User: The target is isoform 2 of CXXC motif containing zinc binding protein, from Euteleostomi.

Target sequence: MGKIALQLKATLENVTNLRPVGEDFRWYLKMKCGNCGEISEKWQYIRLMDSVALKGGRGSASMVQKCKLCARENSIDILSSTIKAYNAEDNEKFKTIVEFECRGLEPVDFQPQAGFAADGVESGTVFSDINLQEKAHVFSSYNCFLQEGTQVWENDMIFLVRRPRDGV

Starting minibinder: QEYYVIHLKPYYSIFINAVFVNLDDGGESKEENERRIKEKDAEYEEELPEFEKMRKERKKKNEELKKILEEMLQ

Predicted starting complex, target first:
Amino acid sequence: MGKIALQLKATLENVTNLRPVGEDFRWYLKMKCGNCGEISEKWQYIRLMDSVALKGGRGSASMVQKCKLCARENSIDILSSTIKAYNAEDNEKFKTIVEFECRGLEPVDFQPQAGFAADGVESGTVFSDINLQEKAHVFSSYNCFLQEGTQVWENDMIFLVRRPRDGV
Amino acid sequence: QEYYVIHLKPYYSIFINAVFVNLDDGGESKEENERRIKEKDAEYEEELPEFEKMRKERKKKNEELKKILEEMLQ
């Protein structure tokens, strides 16, 4: 039984405040039974919103699981107070983004998936529902439209292109 | 006078890796944590060049578009 931290290391381009969002955020883990060493064959997820009472009045956990091999009853709990964003100043350093209280389970692998949010460093634009499953990255595209006058975009970089006088 | 407004957004990208660290203060935990971090860092460094290649290609395309737009404004 003990506390285990999940540390994230990221290379960020123009991004800050990378964070899991919501009590329904899915932490996909592979876990090892501390008694027999059996590692789950499939990814399992746990969420803050899920709660299971522990025996003996010891509170609750995010998941309670009986090992299929040795029948030991194990648990893991997400410590909500430990959830932190990964910021631009953390770039290329491991930083703890969440801690787990583990009883008989040991998380051994993490697969980030959907549910992350992040902000643009310069623009402040909020990007939500970011999927990081395959070390994904967020791209933006440009748009072209006709507009009279000069316009300043608060969250994005823009250029004004004059209409050619000769119609070319 | 009419204008075309081209919205050029900067590229945003994220490349990540993660590691589990046991917070128990035992000496065995400290050594195991260092080993796990080293392994994950090695995986990170092995994959980072492909991410950097993709990033450089997109940055190059953005700079080319920016130059084209700047010439049209001059």

Advisor: All structures and binding changes discussed here are computed predictions, with no measurement to confirm them.

User: Is predicted binding lost with the binder edit F51L?

Advisor: Yes, it declines. Phe51, on the binder's helix, rests against the target's Thr11, whereas leucine only grazes target Ala136. The smaller side chain probably cannot span the same gap. The starting design remains the incumbent.

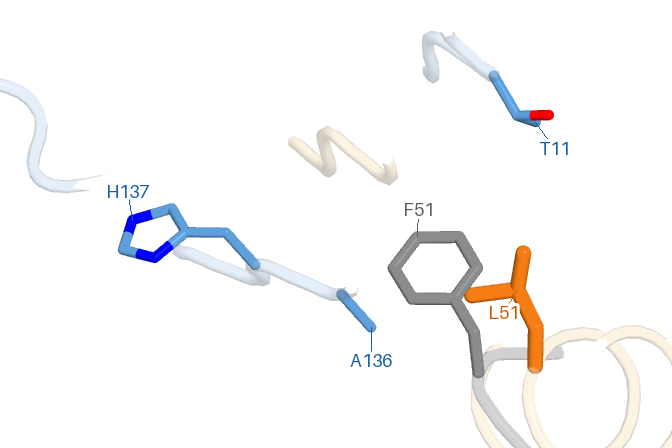
F51L near target Thr11, Ala136 and His137, with the old side chain gray, the new one orange and target residues blue. Only one of the repeated predictions is pictured each time, with dashes for its possible hydrogen bonds; a bond that most other predictions lack is treated as absent in the text.

User: In the computational model, does M72S tighten or loosen the complex?

Advisor: It loosens it, so Met72 stays. Neither methionine nor serine at this late helix position touches the target consistently, so direct contacts don't explain the result. Serine favors helices less and may unsettle the binder's own fold.

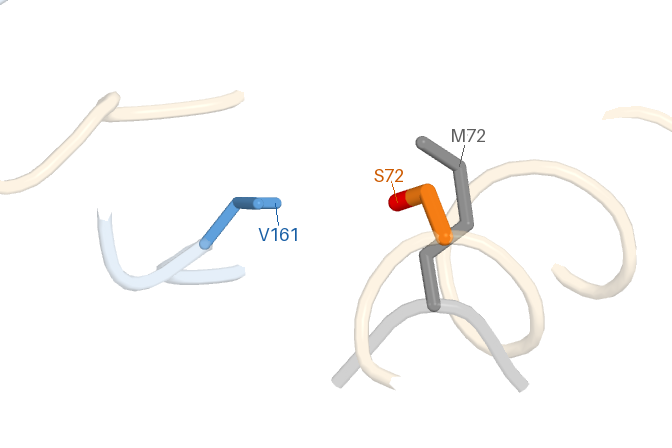
M72S shown with target Val161.

User: Any predicted binding penalty from N17T?

Advisor: None; it's a bonus. On the binder's second strand, both residues form a backbone hydrogen bond with target Lys9, but threonine also packs against target Phe94. Its branched side chain suits a strand and offers a methyl group to the aromatic ring, which may explain the gain. N17T joins the incumbent.

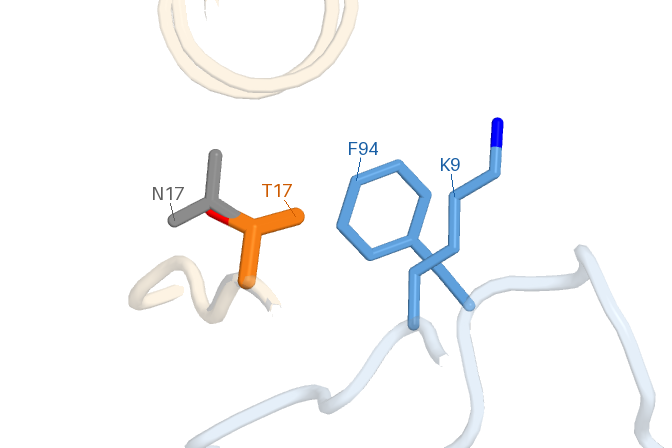
N17T beside target Lys9 and Phe94.

User: Do Y4R, H7E and Y12P together cost any predicted binding?

Advisor: No, it's preserved. On the binder's first strand, Tyr4 contacts target Leu146, Leu160 and Arg162, while Arg4 gives up those contacts and the backbone bonds to sit near the like-charged target Arg163. Glu7 loses histidine's backbone bond to target Asn143 and its packing on Met157 and Ile158. On the second strand, Pro12 keeps tyrosine's contacts with target Val15, Phe127 and Phe139. A new salt bridge from binder Lys9 to target Glu122 may offset some losses, but the edits' effects can't be separated. None is kept.

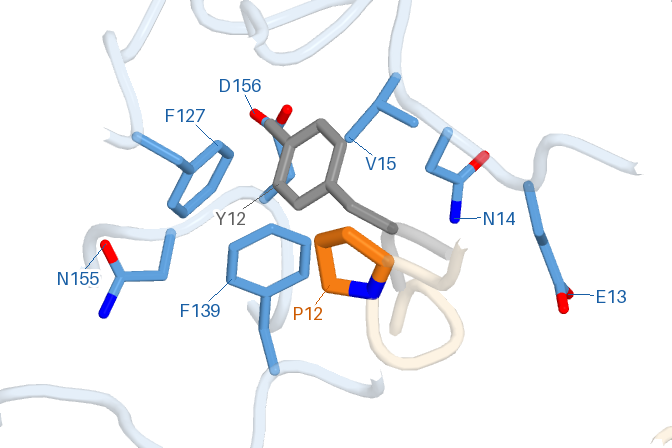
Y12P among target Asn14, Val15, Phe127 and Phe139.

User: Does Y12L alone tighten or loosen the modelled complex?

Advisor: Neither; it is essentially unchanged. Leucine loses tyrosine's contact with target Gly120 but still meets Asn14, Val15, Phe127 and Phe139, and the backbone bond to Phe139 survives. This patch seems content with a nonpolar side chain, aromatic or not. The incumbent keeps Tyr12.

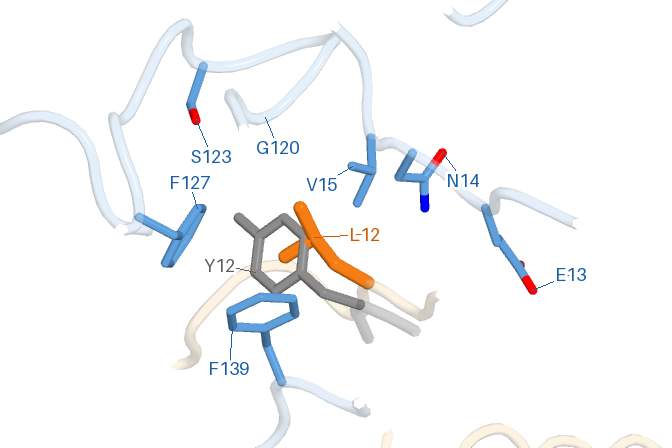
Y12L with target Asn14, Val15, Gly120, Phe127 and Phe139.

User: Is a binding penalty expected from L65W?

Advisor: None, and no bonus either. Leu65 on the binder's helix lies against target Ile158, and tryptophan lies against target Tyr142 instead. Trading one hydrophobic contact for another plausibly evens out, and Leu65 stays.

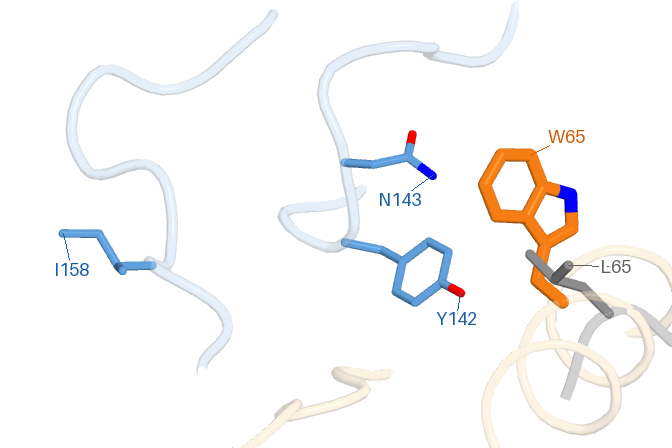
L65W near target Tyr142, Asn143 and Ile158.

User: Is predicted binding lost when I16E, T17W and L73M are combined?

Advisor: Yes, it declines. On the binder's second strand, Glu16 keeps isoleucine's contacts with target Leu8 and Ala10, but loses Pro112, Leu132 and the backbone bond to Lys135. Trp17 gives up threonine's packing on target Phe94. At the helix end, Met73 loses leucine's contact with target Leu160. Each edit sheds nonpolar contact, so this step cannot say which is responsible. All are dropped.

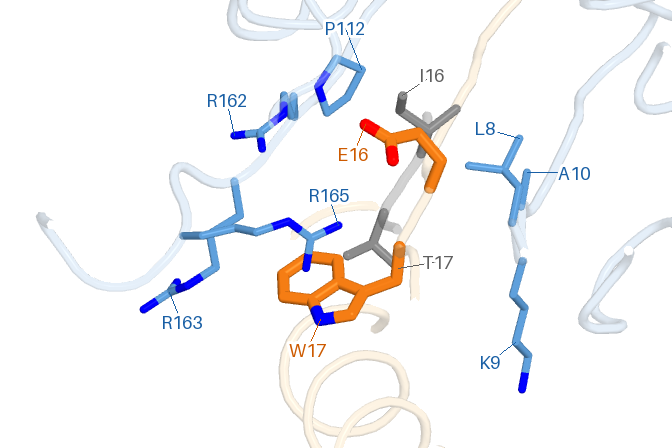
I16E and T17W with target Leu8, Lys9, Ala10 and Pro112.

User: In the model, does L73I make the complex tighter or looser?

Advisor: Neither. Isoleucine retains leucine's contact with target Leu160 and adds Val161. The two side chains are alike in size and greasiness, so they probably serve this stretch of the target equally well. Leu73 stays.

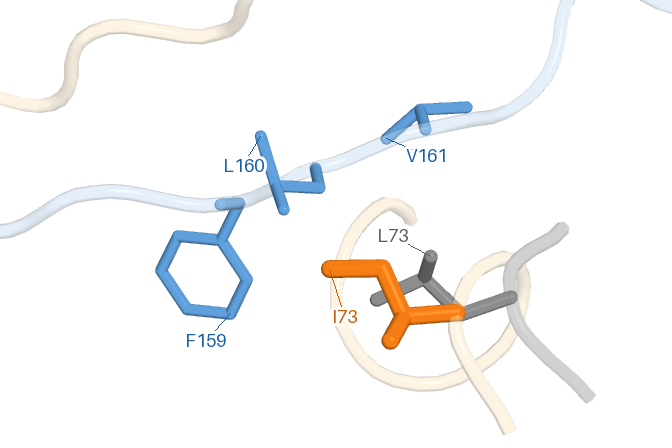
L73I beside target Phe159, Leu160 and Val161.

User: Any computed penalty from T17W by itself?

Advisor: Yes, a penalty. The backbone bond to target Lys9 persists, but the packing on Phe94 goes. Elsewhere, binder Ile14 loses target Phe139, and binder Glu47 loses its salt bridge to target Lys135. Both asparagine and tryptophan miss Phe94 and do worse than threonine, suggesting that a compact, branched residue fits best. This edit could account for the earlier combined decline, and Thr17 stays.

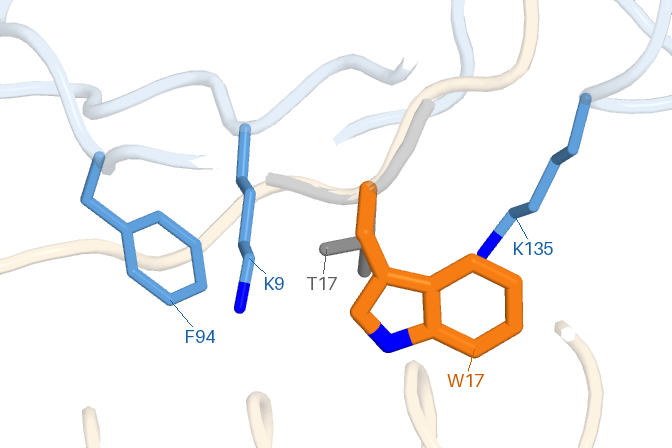
T17W with target Lys9, Phe94 and Lys135.

User: Is predicted binding lost with I16E on its own?

Advisor: No, it's preserved. Glutamate again touches target Leu8 and Ala10 while losing Pro112, Leu132 and the backbone bond to Lys135. That is surprising for a charge in a largely nonpolar site. Binder Lys40 gains a salt bridge to target Asp109, but binder Glu47 loses its own to Lys135, so the contacts don't clearly explain the tolerance. The incumbent retains Ile16.

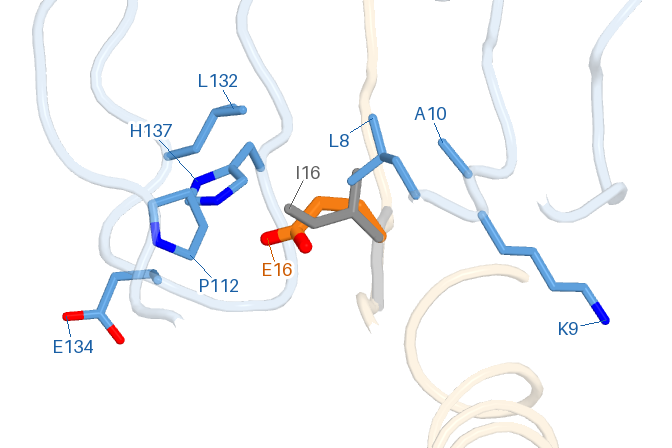
I16E near target Leu8, Ala10, Pro112 and Leu132.

User: Taken together, do Y11D, F20L and N22S tighten or loosen the modelled complex?

Advisor: They tighten it. In the loop between the binder's strands, Asp11 keeps the backbone hydrogen bond to target Asn14 and loses tyrosine's contact with Val138. On the second strand, Leu20 no longer reaches target Leu29 but otherwise fills phenylalanine's pocket, which includes Ile4, Leu6, Phe100 and Phe110. Ser22, like asparagine, only brushes target Lys3 and Ile4.

Binder Ala18 now meets target Phe110, and the salt bridge from binder Lys40 to target Asp109 appears. The smaller leucine might let the strand settle closer, but no edit can be credited individually. All three enter the incumbent.

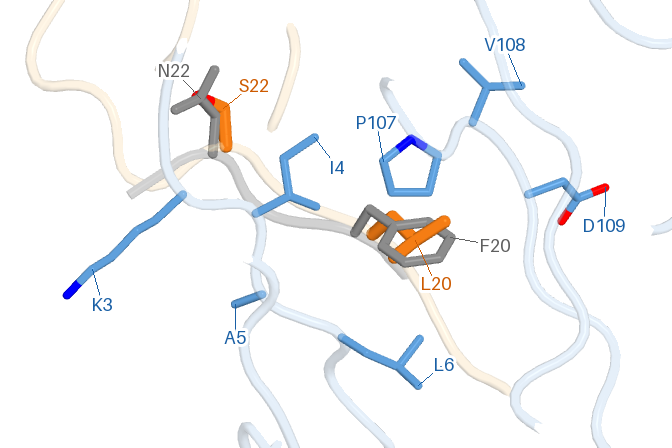
F20L and N22S with target Lys3, Ile4, Leu6, Pro107 and Asp109.

User: Does I16W carry a predicted binding penalty?

Advisor: No, and no bonus either. Tryptophan keeps isoleucine's contacts, reaches target Glu134 and adds hydrogen bonds to the target backbone at Leu132, Glu134 and Lys135. Meanwhile binder Ile14 loses target Ile130, and binder Lys59 loses a salt bridge to target Glu13. Since glutamate also made little difference, position 16 looks permissive, and extra contacts there need not help. Ile16 stays.

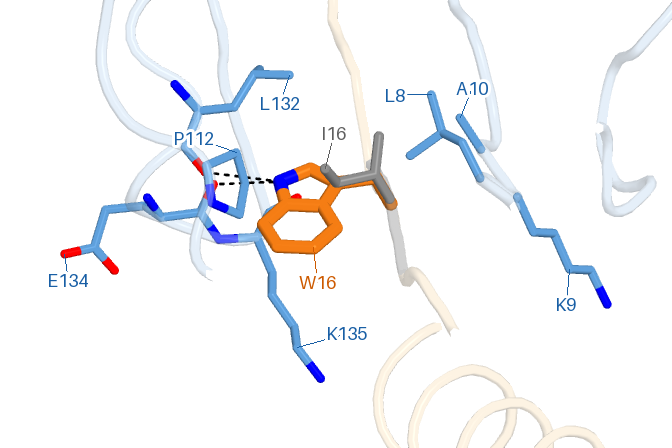
I16W among target Leu8, Ala10, Pro112, Leu132, Glu134 and Lys135.

User: Is binding expected to drop with Q1D?

Advisor: No, it holds steady. Gln1, at the binder's tip, leans on target Arg162 and Arg165. Aspartate forms no salt bridge with either, making a backbone hydrogen bond to target Gly149 instead. A chain end is probably too mobile to contribute much, and the edit is not kept.

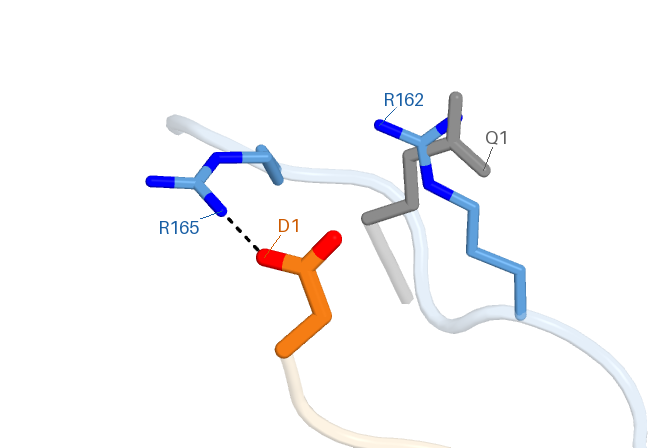
Q1D with target Arg162 and Arg165, the old binder laid onto the new pose.

User: In the computational model, does D11R tighten or loosen the complex?

Advisor: It tightens it. The loop's backbone bond to target Asn14 remains, and arginine also reaches target Asn155. Next door, binder Pro10 gains contacts with target Val138 and Phe139, although the first strand loses backbone bonds to target Phe145 and Gln147. A long, positive side chain may suit the nearby target Glu122 and Glu154 better than aspartate does, though no salt bridge to them appears. Arg11 joins the incumbent.

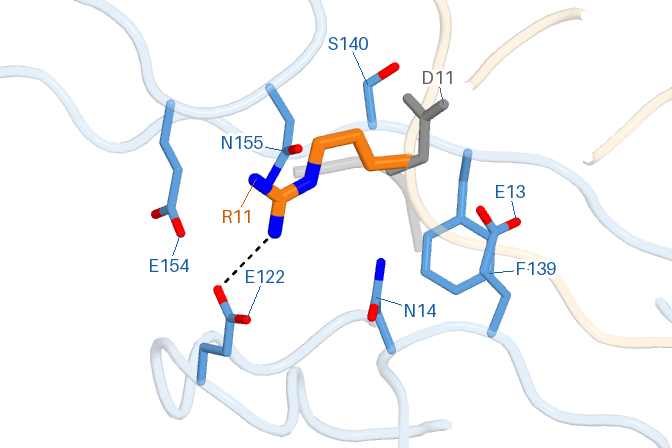
D11R near target Asn14, Glu122, Glu154 and Asn155.

User: Any predicted penalty from L8M?

Advisor: None, nor any gain. Just after the binder's first strand, methionine keeps leucine's packing on target Asp156 and Met157, but loses Phe159 and the backbone bond to Met157. The similar nonpolar side chain apparently does enough. The incumbent keeps Leu8.

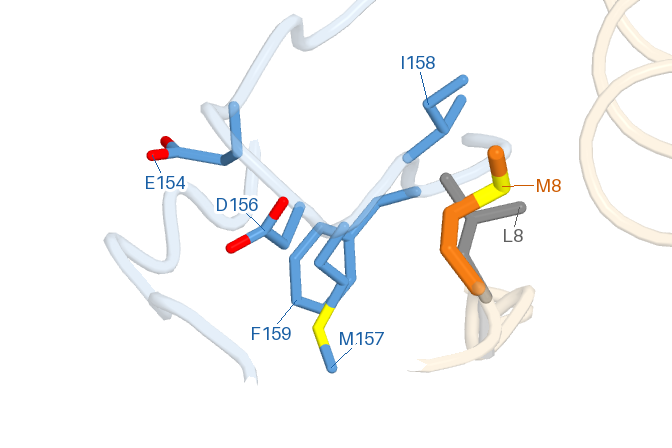
L8M beside target Asp156, Met157 and Phe159.

User: Is predicted binding lost with R11F?

Advisor: Yes, it declines. Phenylalanine retains the backbone bond to target Asn14 but trades Asn155 for Val138 and Ser140, and binder Pro10 loses its packing on target Val138 and Phe139. The original tyrosine also touched Val138, so an aromatic ring here may compete with Pro10 for that surface. Arg11 stays.

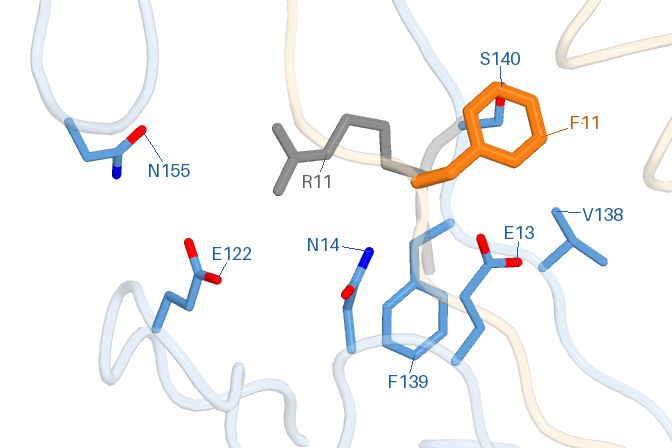
R11F with target Asn14, Val138, Phe139, Ser140 and Asn155.

User: Which design is best overall?

Advisor: The incumbent, which differs from the start by Y11R, N17T, F20L and N22S. It is predicted to bind far better than the starting design, and its interface is modelled with confidence.

Final sequence: QEYYVIHLKPRYSIFITAVLVSLDDGGESKEENERRIKEKDAEYEEELPEFEKMRKERKKKNEELKKILEEMLQ

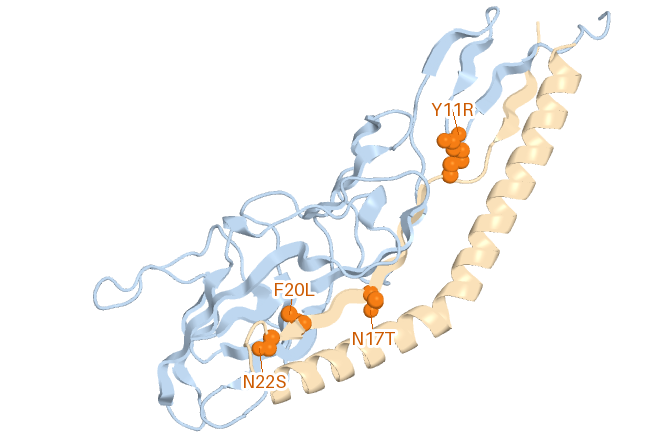
The whole final complex, with the target pale blue, the binder pale orange and side chains that differ from the start as orange spheres.

User: What does this target want from a binder?

Advisor: The predictions favor a binder that pairs its strands with the target's. Binder positions 13 to 23 make backbone bonds along the target from Glu13 to Lys3, while the first strand and its flanks follow target Met157 to Arg163.

On that frame, they favor nonpolar side chains at binder position 12, against target Val15 and Phe127, at 14, against Leu12 and Leu18, and at 20, in the pocket by Leu6 and Phe110. Of these, position 14 was never varied, and Leu20 arrived with other edits. The clearest preferences are a compact threonine at 17, against target Phe94, and arginine at 11, reaching target Asn155. The binder's helix adds salt bridges to target Lys9, Glu13, Asp109 and Lys135, and does better with Phe51 and Met72 left in place.

The substitutions tried at binder positions 1, 8, 16 and 65, along with L73I, bring no predicted gain when made singly. The predictions argue against tryptophan or asparagine at 17, phenylalanine or aspartate in place of Arg11, leucine at 51 and serine at 72.